The target is YtzH-like protein.

Target sequence: MTLNVSNQLALLSDILDEQHGECCASISECQQIGRLVQSILDQEQITDEQLLTILPEIYNYGRQGEYAQSLPNHVSSNKNNIRHWINAIEQTNLE

Starting antibody Fv, numbered sequentially along each chain: VH: QVQLVQSGAEVKKPGASVKVSCKASGYTFTDIMIHWVRQAPGQGLEWIGYIFPVVGKAYYNQKFKNRVTMTRDTSTSTAYMELSRLRSEDTAVYYCARDRVNTGTPSYAFDIWGQGTTLTVSS VL: DIQMTQSPSSLSASVGDRVTITCKASQSVLSDGNAFLNWYQQKPGKAPKLLIYAASNLQSGVPSRFSGSGSGTDFTLTISPVQAEDFATYYCQQARSSPRTFGAGTKLELK

Modelled complex:
């Protein structure tokens, strides 16, 4: 187990949950999402099919947020996606 | 405009390999998964797998796992699919497609497709 | 694997008709209240074109005469009224689990 893949997934879930809760989203958080997903995938330790499907989508969400004309609108239009991603991460981490 | 442009038709003999290219333009290539789907003559659509270009990691339909390799070149915004040990049953049109960019409900639909590459495998 | 069964395999219609195409999944394609069921149109010699994503959402640029509905395992695509350009083959696709799978297609023909 890499030292922090589970911790990186937990951190990713926390950032997404904060954005979902209508807390202040920021461009730096979107950048952090992108770096975090890339770091998780680069360690090549994820074998769970559900995670492998959602991580690229979370990456895209972060990148779109970096260039969004309205970050609050970007977050609000992705509320269903964010919920789905958080649930998938939590299901995997609980196992 | 967002588009995927594929390499031209291929004719191969059984046992050979083919490598099909898919060049993306009009969006940030590294940010979105590229899928490969094939369609045998007169038949439906069959999903082969996908690659995530930012890390180059690919995930395959188990049916193809030992015969397919997906790669990409980020400097040319091009995805590749190589299918080896070809059989006559591999005769099909091969499409690349990208995941829909979601701003609402998750779907994992394919919103942009390449024009297709015809592969003919015959003796 | 989730098998997708479309019916009918073909149907004939006139311009102005209302047509319904069904798609049944061998197991639920629902997750977290989201239905991972998409519809594509394909004309001969062309790549598929996305019509409906997530069961009921109209893709940008697709006419409102197309609509989708359904839940869990049973889904429908409705075209009302049918136009001349709608004669094509229609595919449903599930994206809930790997491998992603398509229905066998429904060919809509001019009566």
């Amino acid at each position: 187990m890499t030292l922090n893949v589970s911790n990186q997934l937990a951190l990713l879930s926390d950032i997404l949950d904060e954005q979902h809760g209508e807390c202040c989203a920021s461009i730096s958080e979107c950048q952090q999402i992108g770096r975090l997903v890339q770091s998780i995938l680069d360690q090549e330790q994820i074998t769970d099919e559900q995670l492998l499907t959602i991580l690229p989508e979370i990456y895209n969400y972060g990148r779109q947020g970096e260039y969004a004309q309205s970050l609050p609108n970007h977050v609000s239009s992705n509320k269903n996606n964010i919920r789905h991603w958080i649930n998938a991460i939590e299901q995997t981490n609980l196992e | 405009q967002v588009q995927l442009v594929q390499s031209g038709a291929e004719v191969k003999k059984p046992g050979a390999s083919v490598k099909v290219s898919c060049k993306a333009s009009g969006y940030t290539f590294t940010d979105i998964m590229i899928h490969w789907v094939r369609q045998a003559p007169g038949q439906g659509l069959e999903w082969i797998g996908y690659i995530f270009p930012v890390v180059g990691k690919a995930y395959y339909n188990q049916k193809f796992k030992n015969r397919v390799t997906m790669t990409r070149d980020t400097s040319t915004s091009t995805a590749y699919m190589e299918l080896s040990r070809l059989r006559s049953e591999d005769t099909a049109v091969y499409y690349c497609a990208r995941d829909r960019v979601n701003t609402g409900t998750p779907s994992y639909a394919f919103d942009i497709w390449g024009q297709g590459t015809t592969l003919t495998v015959s003796s | 694997d989730i098998q997708m069964t479309q019916s009918p395999s073909s149907l004939s219609a006139s311009v102005g008709d209302r047509v319904t195409i069904t798609c049944k999944a061998s197991q639920s394609v629902l997750s977290d209240g989201n239905a991972f069921l998409n519809w594509y149109q394909q004309k001969p010699g062309k790549a598929p074109k996305l019509l409906i994503y997530a069961a009921s959402n109209l893709q940008s640029g697709v006419p409102s005469r197309f609509s989708g509905s359904g839940s869990g395992t049973d889904f429908t695509l409705t075209i009302s009224p049918v136009q001349a350009e709608d004669f094509a083959t229609y595919y449903c696709q599930q994206a809930r689990s790997s491998p992603r799978t398509f229905g066998a297609g429904t060919k809509l023909e001019l009566k």

All structures and outcomes here are computed, not measured, so real binding may differ.

## Heavy T30V, D31I and V101T

What happens when heavy T30V and D31I in CDR-H1 accompany heavy V101T in CDR-H3?

Result: Predicted affinity is far lower. Heavy D31 originally forms a salt bridge with target R63, while the other two positions only graze the target. Losing that bridge may matter, but the mutant cannot be placed reliably, and no substitution can be singled out.

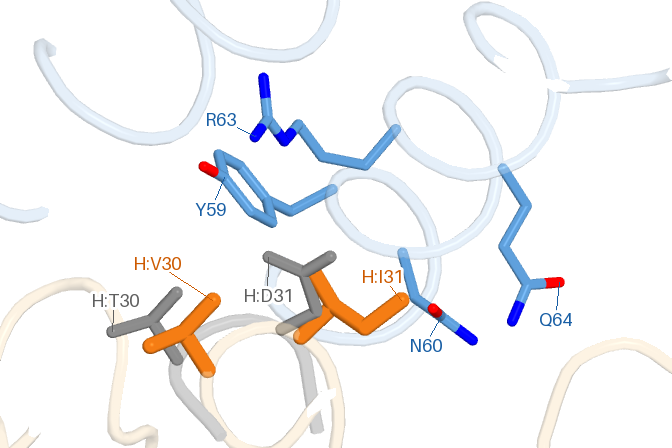
Heavy D31I and T30V, with old side chains gray, new ones orange, and target Y59, N60, R63 and Q64 blue. Throughout, dashed lines are the polar contacts of just the one model drawn; only those that persist from model to model count as bonds in the text.

## Light S98F

How does an aromatic ring fare in CDR-L3, through light S98F?

Result: It is predicted to boost binding greatly, and this mutant becomes the parent sequence. Phenylalanine gives up serine's side-chain hydrogen bond to target E49 but keeps the backbone bond and the packing. The ring may bury more surface, though the contacts alone do not explain the gain.

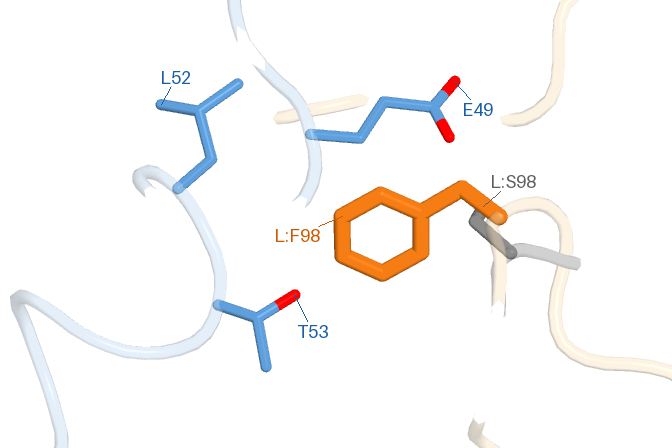
Light S98F beside target E49, L52 and T53.

## Heavy F52L

What does heavy F52L, a swap between hydrophobic residues, do in CDR-H2?

Result: The mutant ranks far worse. Phenylalanine rests against target L41, P56 and Y59, whereas leucine misses target Y59. This patch probably needs the ring's reach and flat face as well as its hydrophobicity.

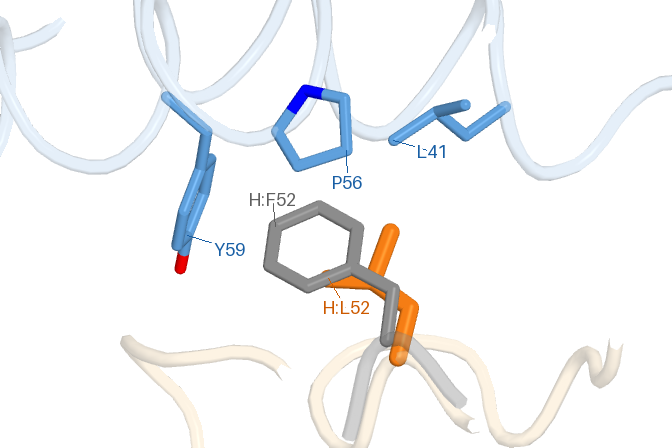
Heavy F52L against target L41, P56 and Y59.

## Heavy G104E

Does adding a charge to CDR-H3 with heavy G104E matter?

Result: Predicted affinity is about the same, and the parent sequence stays. Like glycine, glutamate only skims target S77, N80 and N81, so its charge apparently finds no partner.

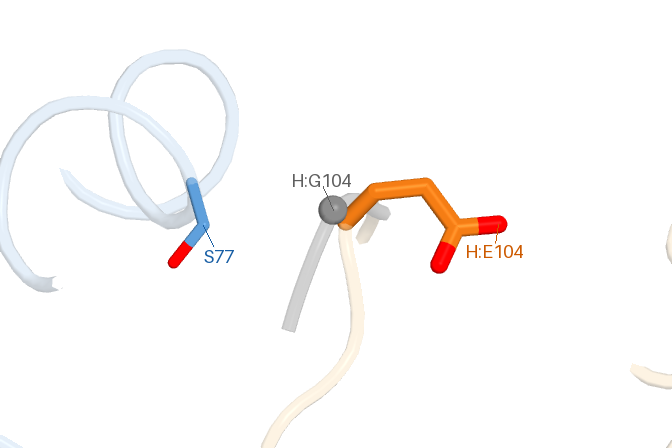
Heavy G104E near target S77.

## Heavy P106V

What follows when heavy P106V replaces the proline in CDR-H3?

Result: The mutant is inferior by the score. Valine retains the packing on target N81 and H84 and adds a backbone hydrogen bond to the former, so the contacts do not explain the decline. Proline's rigidity may help shape the loop.

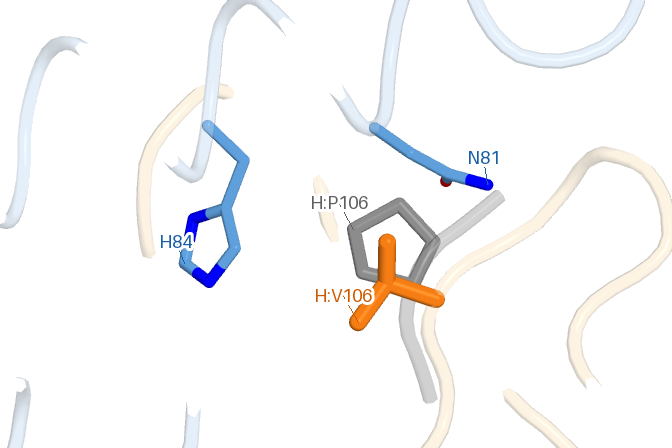
Heavy P106V with target N81 and H84.

## Light F98E

How does an acid compare with the CDR-L3 ring in light F98E?

Result: It is predicted to diminish binding. Glutamate keeps the contacts with target E49 and gains a hydrogen bond to target T53. However, it puts a negative charge beside that of target E49, and the repulsion plausibly outweighs the new bond.

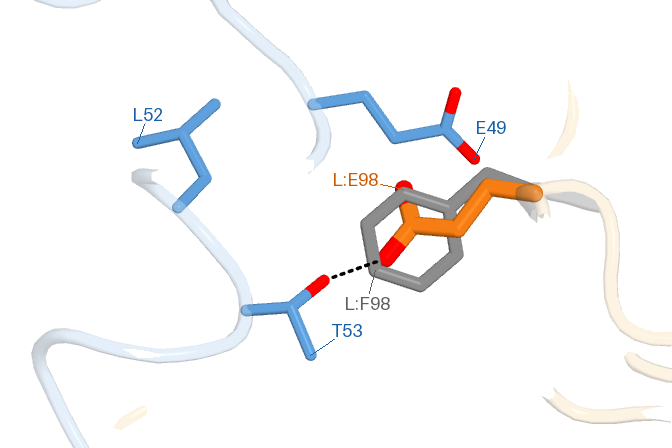
Light F98E beside target E49, L52 and T53.

## Heavy M33Y

What is the effect of heavy M33Y in CDR-H1?

Result: This mutant ranks far worse. Methionine lies against target P56, but tyrosine yields no dependable model of the complex. A bulky, rigid ring may not fit where the flexible side chain does.

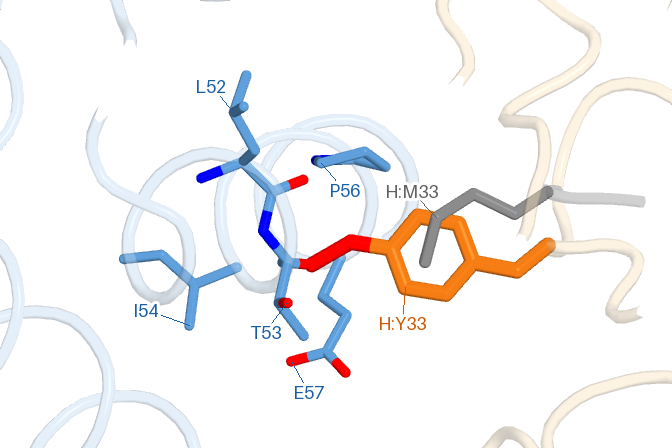
Heavy M33Y near target L52, T53, I54, P56 and E57.

## Heavy D31A

How does the design respond to heavy D31A in CDR-H1?

Result: Predicted affinity is much lower. Alanine touches target Y59 and N60 but loses aspartate's salt bridge and packing with target R63, along with the backbone hydrogen bond to target N60. These polar links appear important.

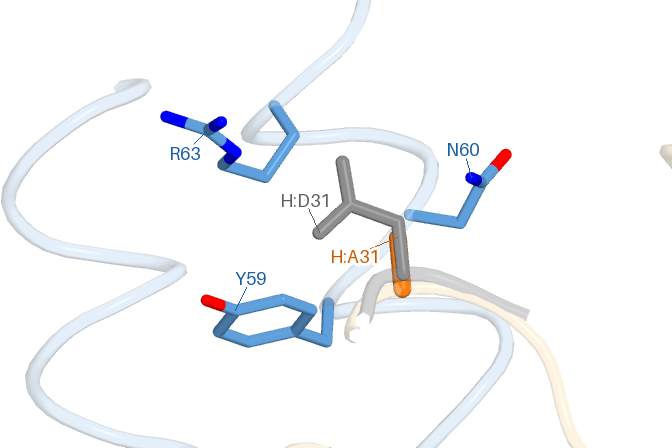
Heavy D31A with target Y59, N60 and R63.

## Light S31W

What comes of placing a large side chain in CDR-L1 with light S31W?

Result: The mutant ranks better and becomes the parent sequence. Serine scarcely reaches target H84, while tryptophan spreads across target H84, N87 and A88. Covering this helical surface seems to outweigh a lost hydrogen bond between light D32 and target H84.

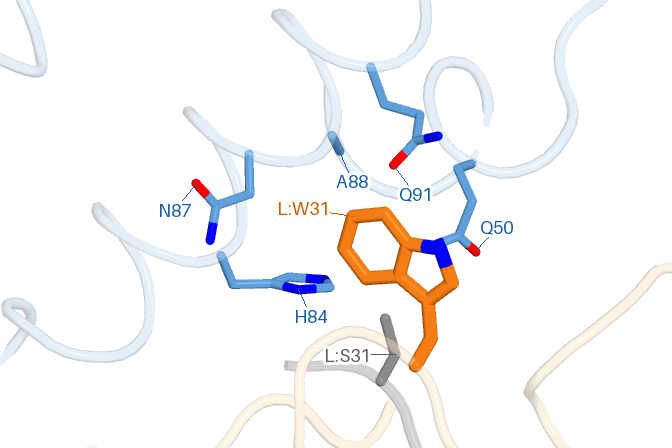
Light S31W with target Q50, H84, N87, A88 and Q91.

## Heavy D31G

What if heavy D31G puts glycine in CDR-H1?

Result: The substitution is predicted to diminish binding sharply. Glycine only brushes target P56 and N60, losing the packing on target Y59 and the bridge to target R63. As with alanine, the likely problem is the absence of a polar side chain.

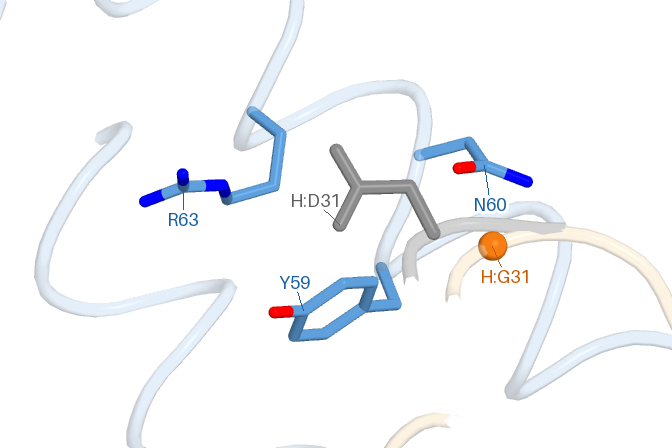
Heavy D31G near target Y59, N60 and R63.

## Heavy T28D and P106S, light F98Y

How do heavy T28D in CDR-H1, heavy P106S in CDR-H3 and light F98Y in CDR-L3 fare together?

Result: They are far inferior by the score. Heavy D28 gains a salt bridge to target R63. Heavy S106 trades packing on target H84 for hydrogen bonds to target N81, and light Y98 reaches target T53 but loses the backbone bond to target E49. The cause cannot be isolated, but new polar contacts evidently do not guarantee a higher rank.

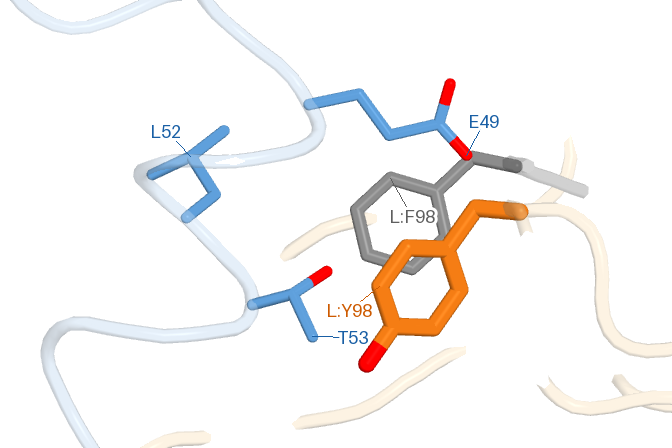
Light F98Y beside target E49, L52 and T53.

## Heavy M33T, light W31Y and S97G

Where does a mutant carrying heavy M33T, light W31Y and light S97G rank?

Result: It ranks about level, so the parent sequence is retained. Heavy T33 still meets target P56, light Y31 keeps only target H84 from tryptophan's patch, and light position 97 in CDR-L3 stays at the fringe of target E49. The effects may be small or may cancel.

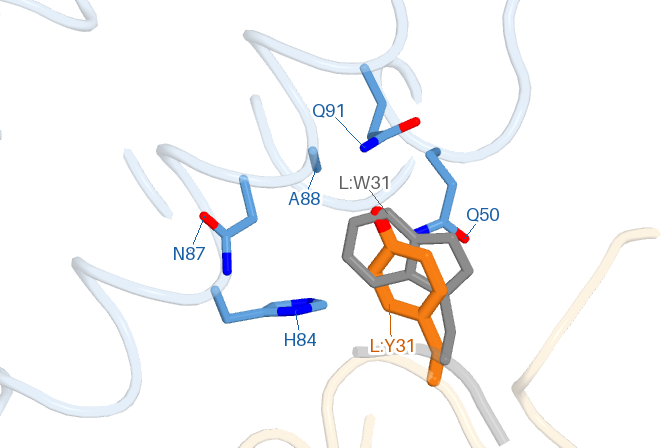
Light W31Y with target Q50, H84, N87, A88 and Q91.

## Heavy M33T, D99T and R100A

What if heavy M33T comes instead with heavy D99T and R100A in CDR-H3?

Result: Predicted affinity is higher, and all three enter the parent sequence. Heavy T33 preserves the contact with target P56, and heavy position 100 hardly touches target E57 before or after. Heavy D99T removes a negative charge close to that glutamate. Reduced repulsion is a reasonable explanation, though no mutant tests it alone.

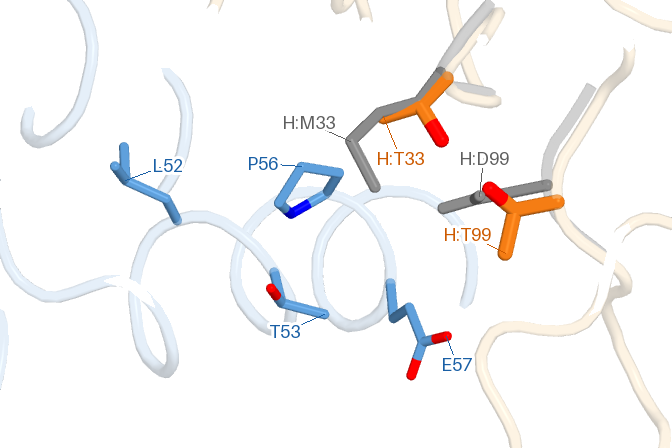
Heavy M33T and D99T near target L52, T53, P56 and E57.

## Heavy D31Q

How does a neutral amide behave in CDR-H1, through heavy D31Q?

Result: Predicted binding is essentially unchanged, and aspartate stays. Glutamine lacks the salt bridge but still lies against target Y59 and R63, and it hydrogen-bonds to target N60 and Q64. These side-chain bonds, impossible for alanine or glycine, may compensate.

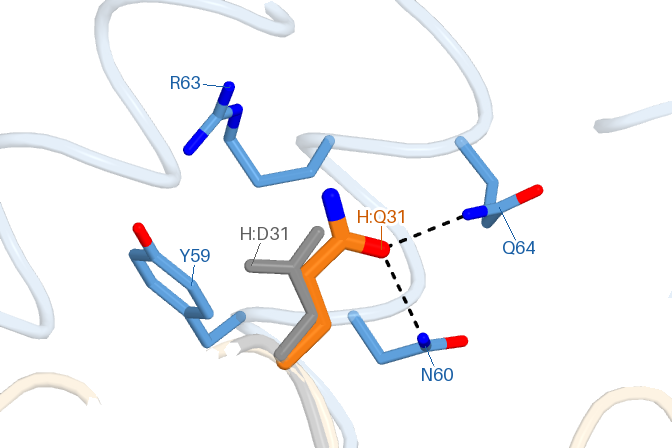
Heavy D31Q with target Y59, N60, R63 and Q64.

## Heavy I32V

Does shortening the next CDR-H1 residue with heavy I32V change anything?

Result: The mutant is comparable by the score and is not carried forward. Both side chains make only glancing contact with target N60, suggesting little direct role at the interface.

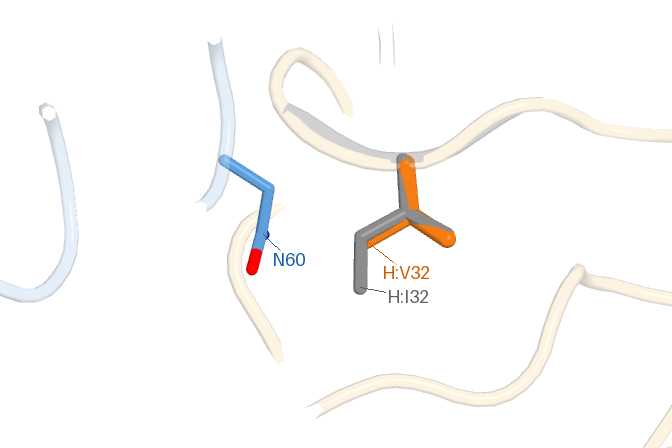
Heavy I32V near target N60.

## Heavy D31Q and F52L, light W31T

What is the combined effect of heavy D31Q, heavy F52L and light W31T?

Result: Predicted affinity is far lower. Heavy Q31 exchanges its bonds to target N60 and R63 for one to target Q64, and heavy L52 loses target L41 and Y59. Light T31 gives up tryptophan's broad packing and its hydrogen bond to target Q91. The earlier single substitutions make heavy F52L a likelier cause than heavy D31Q, and light W31T may add to the loss.

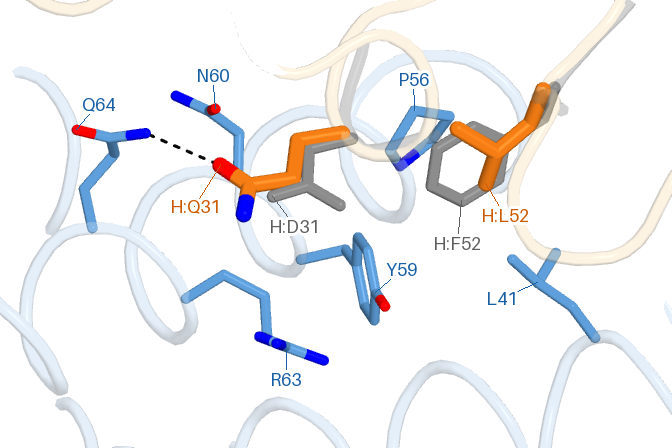
Heavy D31Q and F52L with target L41, P56, Y59, N60, R63 and Q64.

## Light S97G

What does light S97G in CDR-L3 do by itself?

Result: The ranking hardly moves, and the parent sequence stands. Neither residue does more than graze target E49. A hydrogen bond appears between heavy Y59 and target E49, without evident benefit.

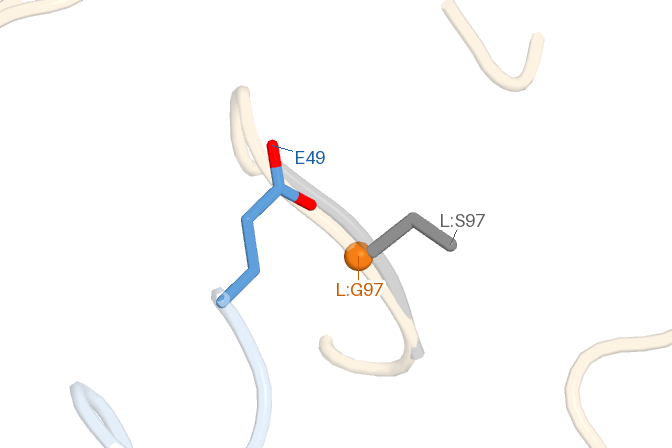
Light S97G near target E49.

## What the predictions favor

The best design carries heavy M33T, D99T and R100A with light S31W and S98F. It ranks far better than the start, and its interface is modelled with confidence.

Final sequence: VH: QVQLVQSGAEVKKPGASVKVSCKASGYTFTDITIHWVRQAPGQGLEWIGYIFPVVGKAYYNQKFKNRVTMTRDTSTSTAYMELSRLRSEDTAVYYCARTAVNTGTPSYAFDIWGQGTTLTVSS VL: DIQMTQSPSSLSASVGDRVTITCKASQSVLWDGNAFLNWYQQKPGKAPKLLIYAASNLQSGVPSRFSGSGSGTDFTLTISPVQAEDFATYYCQQARSFPRTFGAGTKLELK

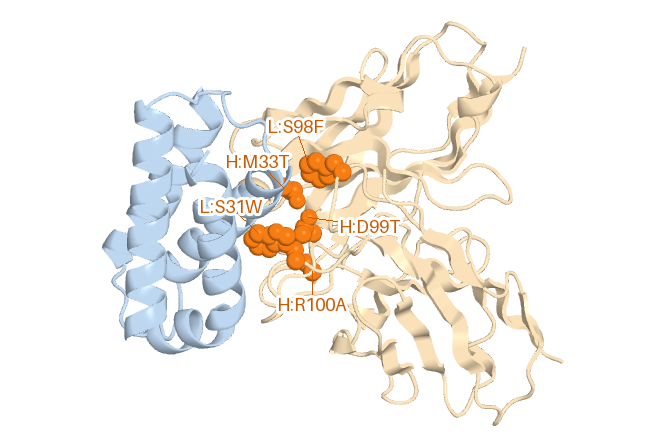
The final complex, with the target pale blue, the binder pale orange and side chains that differ from the start as orange spheres.

The predictions favor aromatic side chains at particular spots on this largely helical surface: heavy F52 against target L41, P56 and Y59, light W31 across target H84, N87, A88 and Q91, and light F98 beside target E49. Heavy position 31 does best with a polar side chain, aspartate or glutamine, that can bond to the region around target N60, R63 and Q64. Methionine or threonine suits heavy position 33 against target P56, and proline is preferred at heavy position 106 beside target H84.

They argue against leucine at heavy position 52, tyrosine at heavy position 33, and alanine or glycine at heavy position 31. Acidic residues are best avoided at light position 98, next to target E49, and probably at heavy position 99, next to target E57.